The target is a Big-1 domain-containing protein from Caldilineaceae, possibly a single domain of it: MERVNEQSTAYVTATFRDKTGTAATPTAISYRIDDVATGQEIRDDTAITPAASTVEITLTPADNAMVSATRPIEVHALTVTATYGDADAVRGVYLFEVANLMAVA

The starting binder is an antibody Fv: VH: EVQLVESGGGLVQPGGSLRLSCATSGYTFSDYYMHWMRQAPGKGLEWVAGIDPDDGSTSYADSVKGRFTISVDKSKNTLYLQMNSLRAEDTAVYYCARSVNFFSSTYPGPFDVWGQGTLVTVSS VL: DIQMTQSPSSLSASVGDRVTITCRASQDIRGVLNWYQQKPGKAPKLLIYYTRFLESGVPSRFSGSGSGTDYTLTISSLQPEDFATYYCQQSYSTPYTFGAGTKVEIK

Computed backbone of the complex, before any changes:
């Protein structure tokens, strides 16, 4: 599980493929961020435009803000949703840790 | 439609060998970690082994290390479990399952699709 | 190895009841905890992954929560089709391990 410092910038690369393993460009891509322990929304659904078969998602300092003032580590979930025309959406969830800078030794 | 179909189960004497197969279809085989789980009659679930079909790295439960070998044939989209030196306690339904590796994470996703299972009975 | 202690081992409930199943890990598993449903003679079915995310097609009456070592599966209003055995499972470190299961029966 990757770890980022609170209120820092981080980058996540997402790659999309069809059922044969060939690179495929979704018609729409969106992502959201939530705290795993509490379910609190950190970022609501945000579109990535233009869509591509590989995208870089920037996790901003606000995306990496701690929900807890006292816990040394939180786990946040990046949920990426891709659609292909009017077909079913594909969803992936990526967990990452956010560390409290004052609590990290 | 994603399908995982196990085969190769049967009755075998202690000390014997058996090879299980899991034929997969309906998805990109190399995008998923593959696993074997087992369930003794009337008991809970146990993870047995896992493999990353992309780089071939494997892991095993201690109870089977040195006796079982997990492998894949990517050209056939097929997962295998070679079981040697079988013991009575290896008697179980064996399930194959996949776990998504969506972001090249070090943790596998959940076991999202399972086969229907194949029974292995080890009896003297 | 990470031991998963699941409770209760069985419970009886009526349709419409709120059901709570708990799972305790022997060490911090950082939310890498999944829940499965298994009906007799069938393969397990994924319900919830990474503590709280519902698998596609799973009814919203199922929910998950927890952190650290303590995790909970909740069925907000039990339905007749929910009779099954429920397993928690950690994917934090190998060997991946399951709880012993919780059998849910109708009164």
């Amino acid at each position: 599980m990757e770890r980022v410092n609170e209120q820092s910038t981080a980058y996540v690369t997402a790659t999309f493929r069809d059922k044969t393993g060939t690179a495929a460009t979704p018609t729409a891509i969106s992502y959201r961020i939530d705290d795993v322990a509490t379910g609190q929304e950190i970022r609501d659904d945000t579109a990535i435009t233009p869509a591509a078969s590989t995208v870089e998602i920037t996790l901003t300092p606000a995306d990496n803000a701690m929900v807890s003032a006292t816990r040394p580590i939180e786990v946040h979930a990046l949920t990426v949703t891709a659609t292909y025309g009017d077909a079913d959406a594909v969803r992936g969830v990526y967990l990452f840790e956010v560390a409290n800078l004052m609590a990290v030794a | 439609e994603v399908q995982l179909v196990e085969s190769g189960g049967g009755l075998v004497q202690p000390g014997g060998s058996l090879r299980l197969s899991c034929a997969t279809s309906g998805y990109t085989f190399s995008d998923y970690y593959m696993h074997w789980m087992r369930q003794a009659p009337g008991k809970g679930l146990e993870w047995v082994a896992g493999i990353d079909p992309d780089d071939g790295s494997t892991s095993y439960a201690d109870s089977v290390k040195g006796r079982f070998t997990i492998s894949v044939d990517k050209s056939k989209n097929t997962l295998y479990l070679q079981m040697n030196s079988l013991r009575a306690e290896d008697t179980a339904v064996y399930y194959c399952a996949r776990s998504v590796n969506f972001f090249s994470s070090t943790y596998p996703g959940p076991f999202d699709v399972w086969g229907q299972g194949t029974l292995v009975t080890v009896s003297s | 190895d990470i031991q998963m202690t699941q409770s209760p081992s069985s419970l009886s409930a009526s349709v419409g009841d709120r059901v709570t199943i708990t799972c305790r890990a022997s060490q911090d598993i950082r939310g890498v905890l999944n829940w499965y449903q298994q009906k007799p003679g069938k393969a397990p079915k994924l319900l919830i992954y990474y503590t709280r995310f519902l698998e596609s097609g799973v009814p919203s009456r199922f929910s998950g929560s927890g952190s650290g070592t303590d995790y909970t599966l909740t069925i907000s209003s039990l339905q007749p089709e929910d009779f099954a055995t429920y397993y928690c499972q950690q994917s934090y470190s190998t060997p991946y391990t399951f709880g012993a299961g919780t059998k849910v029966e109708i009164k």

H: and L: mark heavy- and light-chain residues, numbered sequentially along each chain, and target residues have no prefix. All structures and effects on binding are computed from a predicted interface, and none is measured.

The site centers on the target strand from Val90 to Glu97, with neighboring strands and loops. Initially, L:Tyr49, L:Tyr50 and L:Phe53 gather around Val93, H:Phe103 rests against Ala14 and Tyr94, and H:Thr106 and H:Tyr107 meet Met1. Salt bridges join H:Asp31 to Arg17 and L:Arg30 to Glu97. Each variant is built on and compared with the reference, the best design up to that point.

## Variant 1: L:Tyr50

Arginine in place of L:Tyr50 is strongly disfavored by the calculation. The tyrosine, in CDR-L2, covers Val93 and Leu95, whereas the variant cannot be placed reliably on the target. A flexible, charged side chain is probably a poor substitute for a ring over these aliphatic residues.

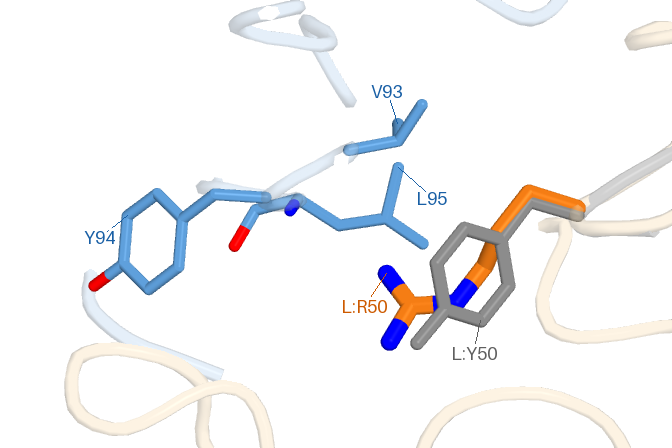
Arginine in place of L:Tyr50 near Val93, Tyr94 and Leu95, with the old side chain gray, the new one orange and target residues blue, as in all close-ups. The close-ups each come from a single predicted structure, whose polar contacts are dashed; a bond that most other predictions lack is treated as absent in the text.

## Variant 2: H:Ser104 and H:Thr106

Lysine in place of H:Ser104, together with asparagine in place of H:Thr106, is predicted to improve binding. Position 104 of CDR-H3 makes no consistent contact before or after. The threonine's hydrogen bond to the Met1 backbone disappears, and H:Tyr107 forms one instead. This exchange does not clearly explain the gain, and neither mutation can be credited alone. Both enter the reference.

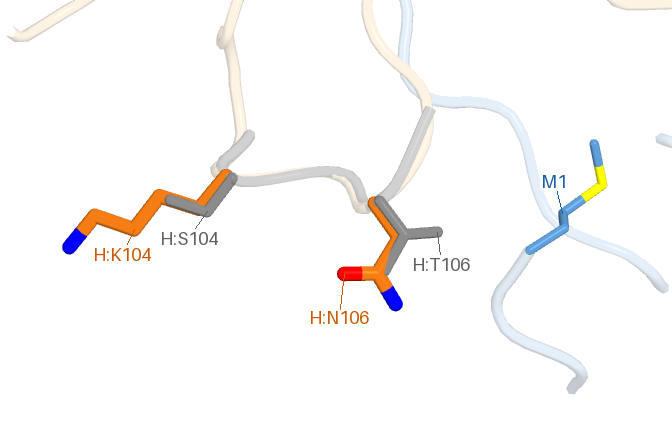
Lysine in place of H:Ser104 and asparagine in place of H:Thr106, with Met1.

## Variant 3: H:Phe103 and L:Arg52

Tyrosine in place of H:Phe103, combined with histidine in place of L:Arg52, ranks far worse. In the reference, the phenylalanine sits among Val12, Ala14, Val80 and Gly92 to Tyr94, while the arginine hydrogen-bonds to the backbone of Val36 and Ala37. The variant has no dependable bound arrangement. A hydroxyl in a largely nonpolar site and a shorter side chain at the loop could each contribute.

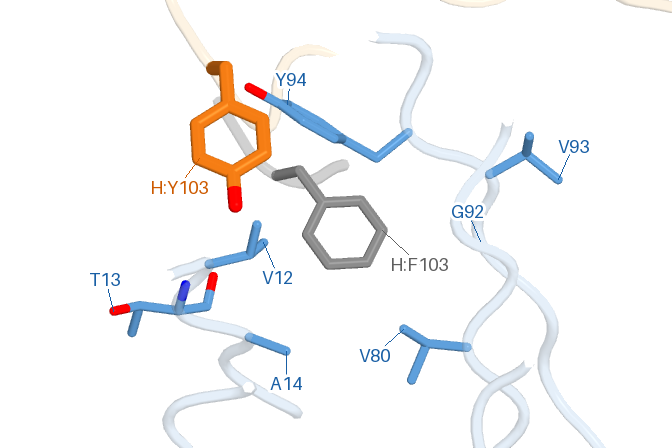
Tyrosine in place of H:Phe103, with Val12, Ala14, Val80 and Tyr94.

## Variant 4: L:Phe53

Valine in place of L:Phe53 brings a large predicted loss. The CDR-L2 ring lies against Ala77 and Val93, and with valine the binding geometry becomes uncertain. Both side chains are hydrophobic, so the missing quality is probably reach or a broad, flat surface.

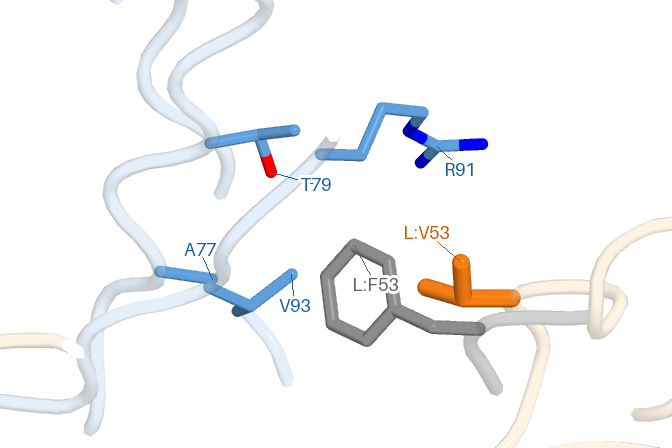
Valine in place of L:Phe53, with Ala77, Thr79, Arg91 and Val93.

## Variant 5: H:Pro108

Arginine in place of H:Pro108 is favored by the calculation and is carried forward. Neither residue touches the target consistently, but the neighboring contacts shift. H:Phe102 reaches Val90, H:Asn106 takes over the Met1 backbone bond, and H:Tyr107 now bonds to the Leu95 backbone, while H:Phe103 leaves Ala14. Removing proline's backbone constraint may let CDR-H3 settle differently.

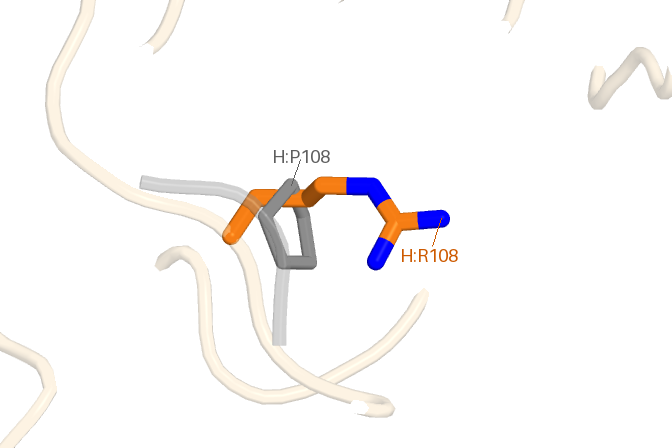
Arginine in place of H:Pro108, with no target residue near enough to draw.

## Variant 6: H:Asn106

Aspartate in place of H:Asn106 is predicted to impair binding. The bond to Met1 gives way to a glancing contact with Tyr94. H:Tyr107 loses Leu95 and L:Tyr49 loses its bond to Arg91, although H:Phe102 gains Arg91 and H:Phe103 regains Ala14. The cost may lie in this wider rearrangement of the current reference more than in aspartate itself.

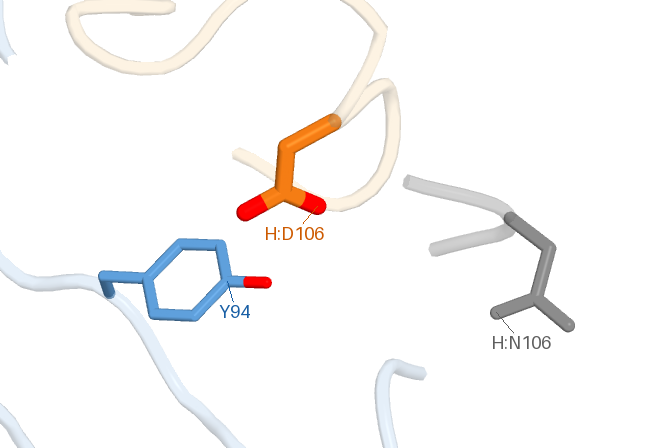
Aspartate in place of H:Asn106, with Tyr94.

## Variant 7: H:Val100

Aspartate in place of H:Val100 ranks better and joins the reference. Neither side chain has a lasting target contact, and the visible change is that H:Phe102 moves from Val90 to Phe16. An indirect effect on the shape of CDR-H3 is plausible, but the contacts do not establish it.

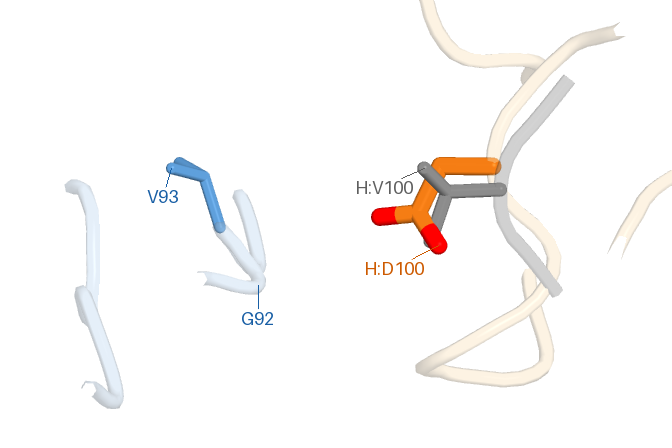
Aspartate in place of H:Val100, with Gly92 and Val93.

## Variant 8: H:Phe102

Isoleucine in place of H:Phe102 is a predicted loss. The phenylalanine contacts Ala14, Phe16 and Gly92. Isoleucine gives up Ala14 but adds Val80, Val90 and a main-chain hydrogen bond with Thr15. Meanwhile CDR-H1 shifts: H:Thr28 leaves Asp18 and Lys19 for Asp88, and H:Ser30 meets Arg17 and Gly21. The new contacts apparently do not make up for the lost ring and the displaced loop.

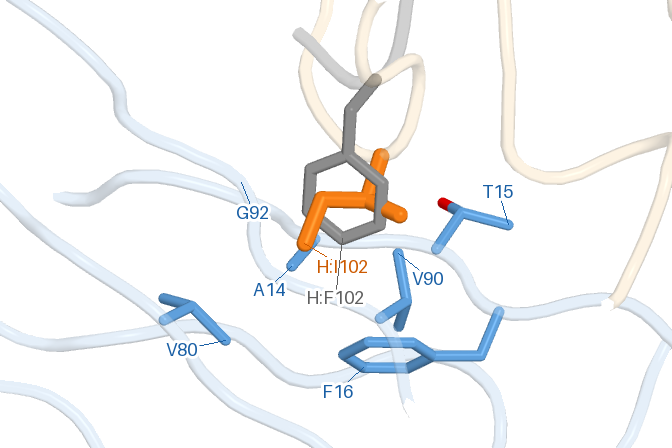
Isoleucine in place of H:Phe102, with Ala14, Thr15, Phe16, Val80, Val90 and Gly92.

## Variant 9: H:Asn106

Aspartate in place of H:Asn106, now alongside H:Asp100, ranks about level with the reference and is not kept. This time aspartate preserves the hydrogen bond to the Met1 backbone. The contrast with variant 6 suggests that its effect depends on the surrounding loop.

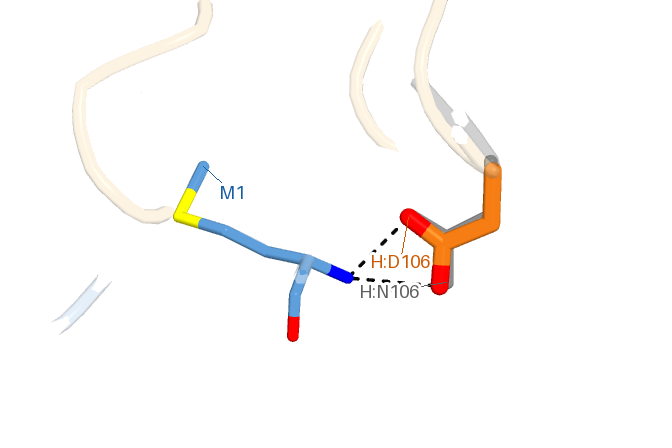
Aspartate in place of H:Asn106, with Met1.

## Variant 10: L:Tyr49

The calculation disfavors histidine in place of L:Tyr49. This framework tyrosine hydrogen-bonds to Arg91 and leans against Val93, whereas histidine only grazes Val93. Farther away, H:Thr28 loses its hold on Asp18 and Lys19. The smaller ring is probably too short to serve both of tyrosine's roles.

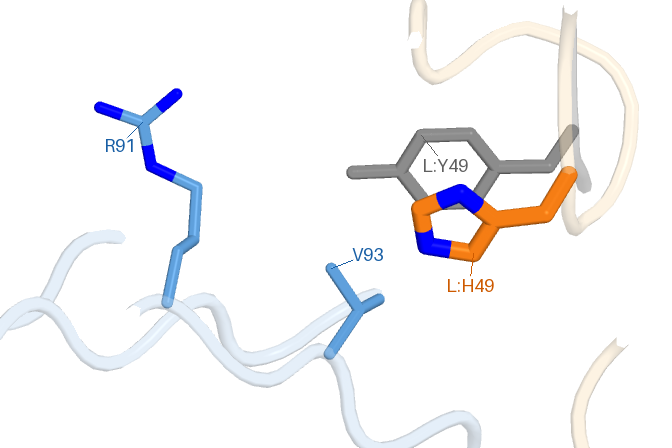
Histidine in place of L:Tyr49, with Arg91 and Val93.

## Variant 11: H:Phe103

Tyrosine in place of H:Phe103, this time alone, ranks worse. It keeps Tyr94 and gains a hydrogen bond to Glu2, but gives up Val12, Val80, Gly92 and Val93. H:Phe102 also loses Phe16, and H:Thr28 shifts toward Gly21. The hydroxyl seems to find its polar partner at the expense of the ring's hydrophobic seat.

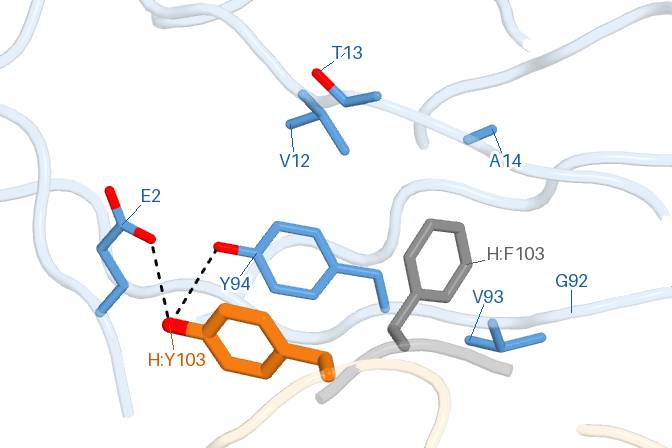
Tyrosine in place of H:Phe103, with Glu2, Val12, Gly92, Val93 and Tyr94.

## Variant 12: H:Ser30

Glutamine in place of H:Ser30 leaves predicted binding essentially unchanged, so serine stays. Neither residue engages the target persistently from this CDR-H1 position, which is consistent with the neutral result.

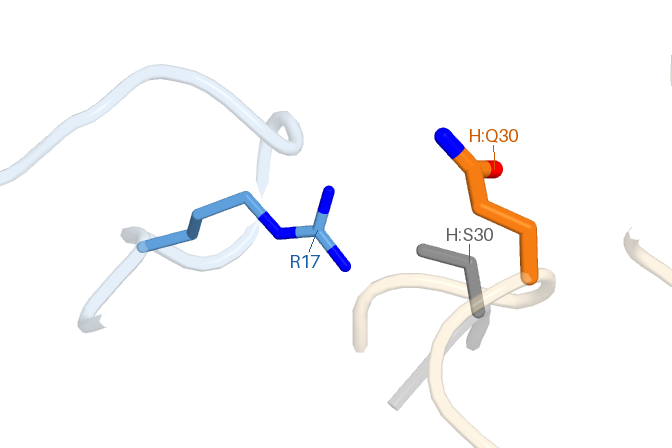
Glutamine in place of H:Ser30, with Arg17.

## Variant 13: H:Tyr107

Phenylalanine in place of H:Tyr107 is predicted to impair binding severely. The tyrosine contacts Met1 and Leu95 and hydrogen-bonds to the Leu95 backbone, while phenylalanine holds none of these. H:Asn106 and L:Arg30 also lose Met1, and L:Thr51 loses Val36, although L:Val32 gains Leu95 and H:Phe102 gains Val90. Since the mutation removes only the hydroxyl, that group probably anchors this part of CDR-H3.

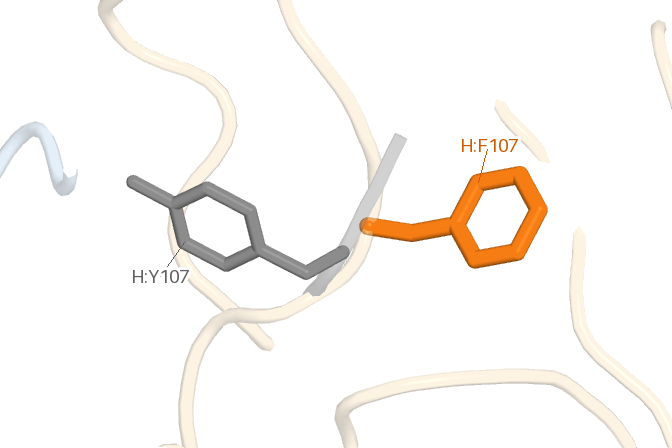
Phenylalanine in place of H:Tyr107, with no target residue near enough to draw.

## Variant 14: L:Arg52

Lysine in place of L:Arg52 ranks far worse. Arginine bonds to the backbone of Val36 and Ala37 and lies along Thr38 and Gly39. Lysine merely brushes Asp34, Asp35, Val36 and Gly39. The positive charge is retained, so the loop likely needs the guanidinium group, which can donate hydrogen bonds in several directions.

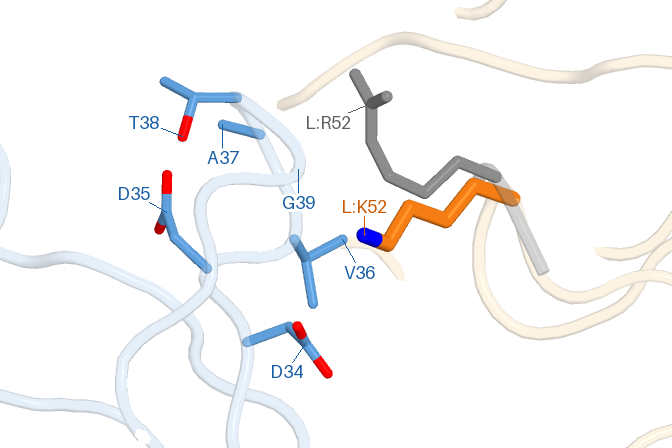
Lysine in place of L:Arg52, with Asp34 through Gly39.

## Variant 15: H:Phe103 and L:Tyr49

Valine in place of H:Phe103, paired with tryptophan in place of L:Tyr49, gives a large predicted loss. Valine retains only a faint contact with Val80, and tryptophan keeps Val93 without bonding to Arg91. The H:Asp31 salt bridge to Arg17 and H:Thr28 contacts with Asp18 and Lys19 also go, while H:Tyr107 gains a bond to Met1. An underfilled hydrophobic site and the missing Arg91 bond may both matter, but their shares cannot be separated.

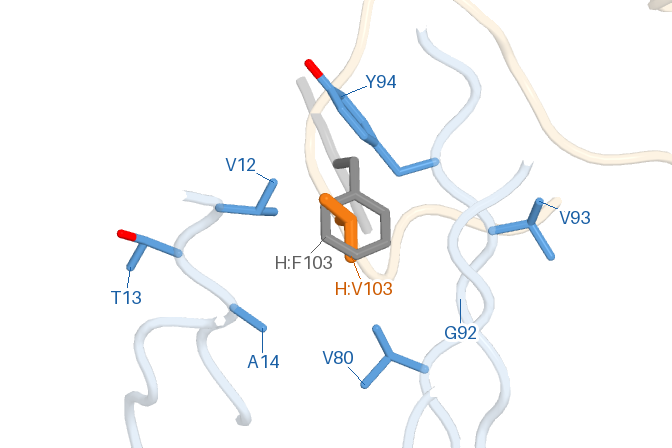
Valine in place of H:Phe103, with Val12, Val80, Gly92, Val93 and Tyr94.

## Variant 16: H:Phe102 and H:Phe103

Tyrosine in place of H:Phe102 with valine in place of H:Phe103 is heavily disfavored by the calculation. The tyrosine leaves Ala14 and Phe16 and only skims Arg91 to Val93, and the valine holds just Tyr94. H:Ser105 gains a bond to Met1, but H:Thr28 and L:Arg52 shed contacts. Disturbing both rings probably removes much of the loop's hydrophobic grip, though neither mutation is isolated here.

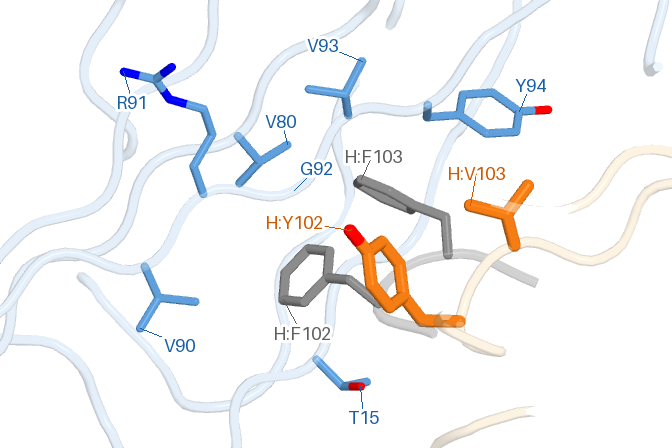
Tyrosine in place of H:Phe102 and valine in place of H:Phe103, with Val80 and Val90 through Tyr94.

## Variant 17: H:Phe103

Aspartate in place of H:Phe103 ranks worse. Of the ring's partners only Tyr94 remains, and H:Phe102 slides from Phe16 and Gly92 to Val93 as H:Thr28 gains Gly21. Like tyrosine and valine, aspartate fails to reproduce phenylalanine's contacts, suggesting that this site needs both bulk and nonpolar character.

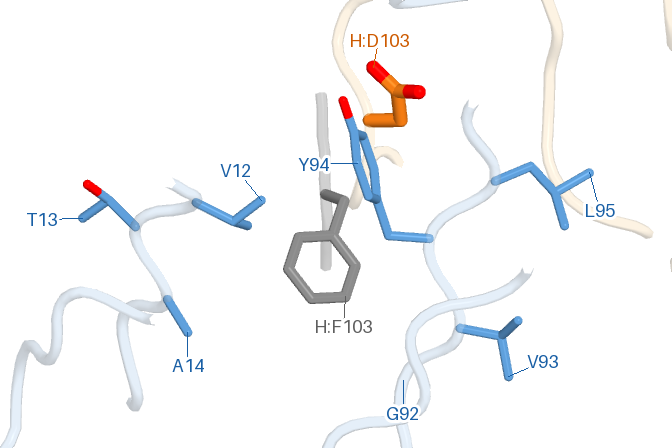
Aspartate in place of H:Phe103, with Val12, Gly92, Val93 and Tyr94.

## The final design

The best design overall is variant 7, which carries H:Asp100, H:Lys104, H:Asn106 and H:Arg108 with an unchanged light chain. It ranks far better than the start, and its interface is predicted with confidence.

Final sequence: VH: EVQLVESGGGLVQPGGSLRLSCATSGYTFSDYYMHWMRQAPGKGLEWVAGIDPDDGSTSYADSVKGRFTISVDKSKNTLYLQMNSLRAEDTAVYYCARSDNFFKSNYRGPFDVWGQGTLVTVSS VL: DIQMTQSPSSLSASVGDRVTITCRASQDIRGVLNWYQQKPGKAPKLLIYYTRFLESGVPSRFSGSGSGTDYTLTISSLQPEDFATYYCQQSYSTPYTFGAGTKVEIK

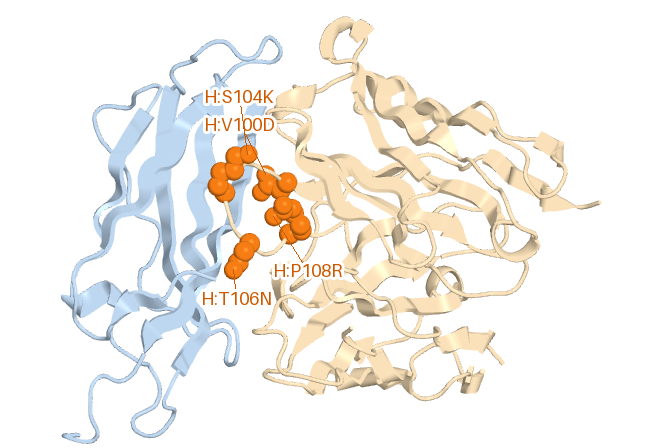
The final complex, with the target pale blue, the binder pale orange and side chains that differ from the start as orange spheres.

## What the target wants

The predictions favor aromatic side chains along the Val90 to Glu97 strand and its neighbors. Phenylalanine suits H:102 beside Phe16 and H:103 among Val12, Val80 and Tyr94. On the light chain, L:Tyr50 covers Val93 and Leu95, and L:Phe53 spans Ala77 and Val93.

They also favor specific hydrogen bonds: H:Tyr107 to the Leu95 backbone, L:Tyr49 to Arg91, and L:Arg52 to the backbone of Val36 and Ala37. H:Thr28 at Asp18 and Lys19 and the salt bridges from H:Asp31 and L:Arg30 belong to the final interface, but are not tested by mutation.

The predicted gains all come from CDR-H3 positions beside the aromatic anchors. Of the mutated residues, only H:Asn106 contacts the target in the final model, so the benefit is probably largely indirect. The calculations argue against shrinking the contact rings, adding polarity at H:103 or charge at L:50, and assuming that conservative swaps are safe: losing the H:Tyr107 hydroxyl or the L:Arg52 guanidinium carries a large predicted cost.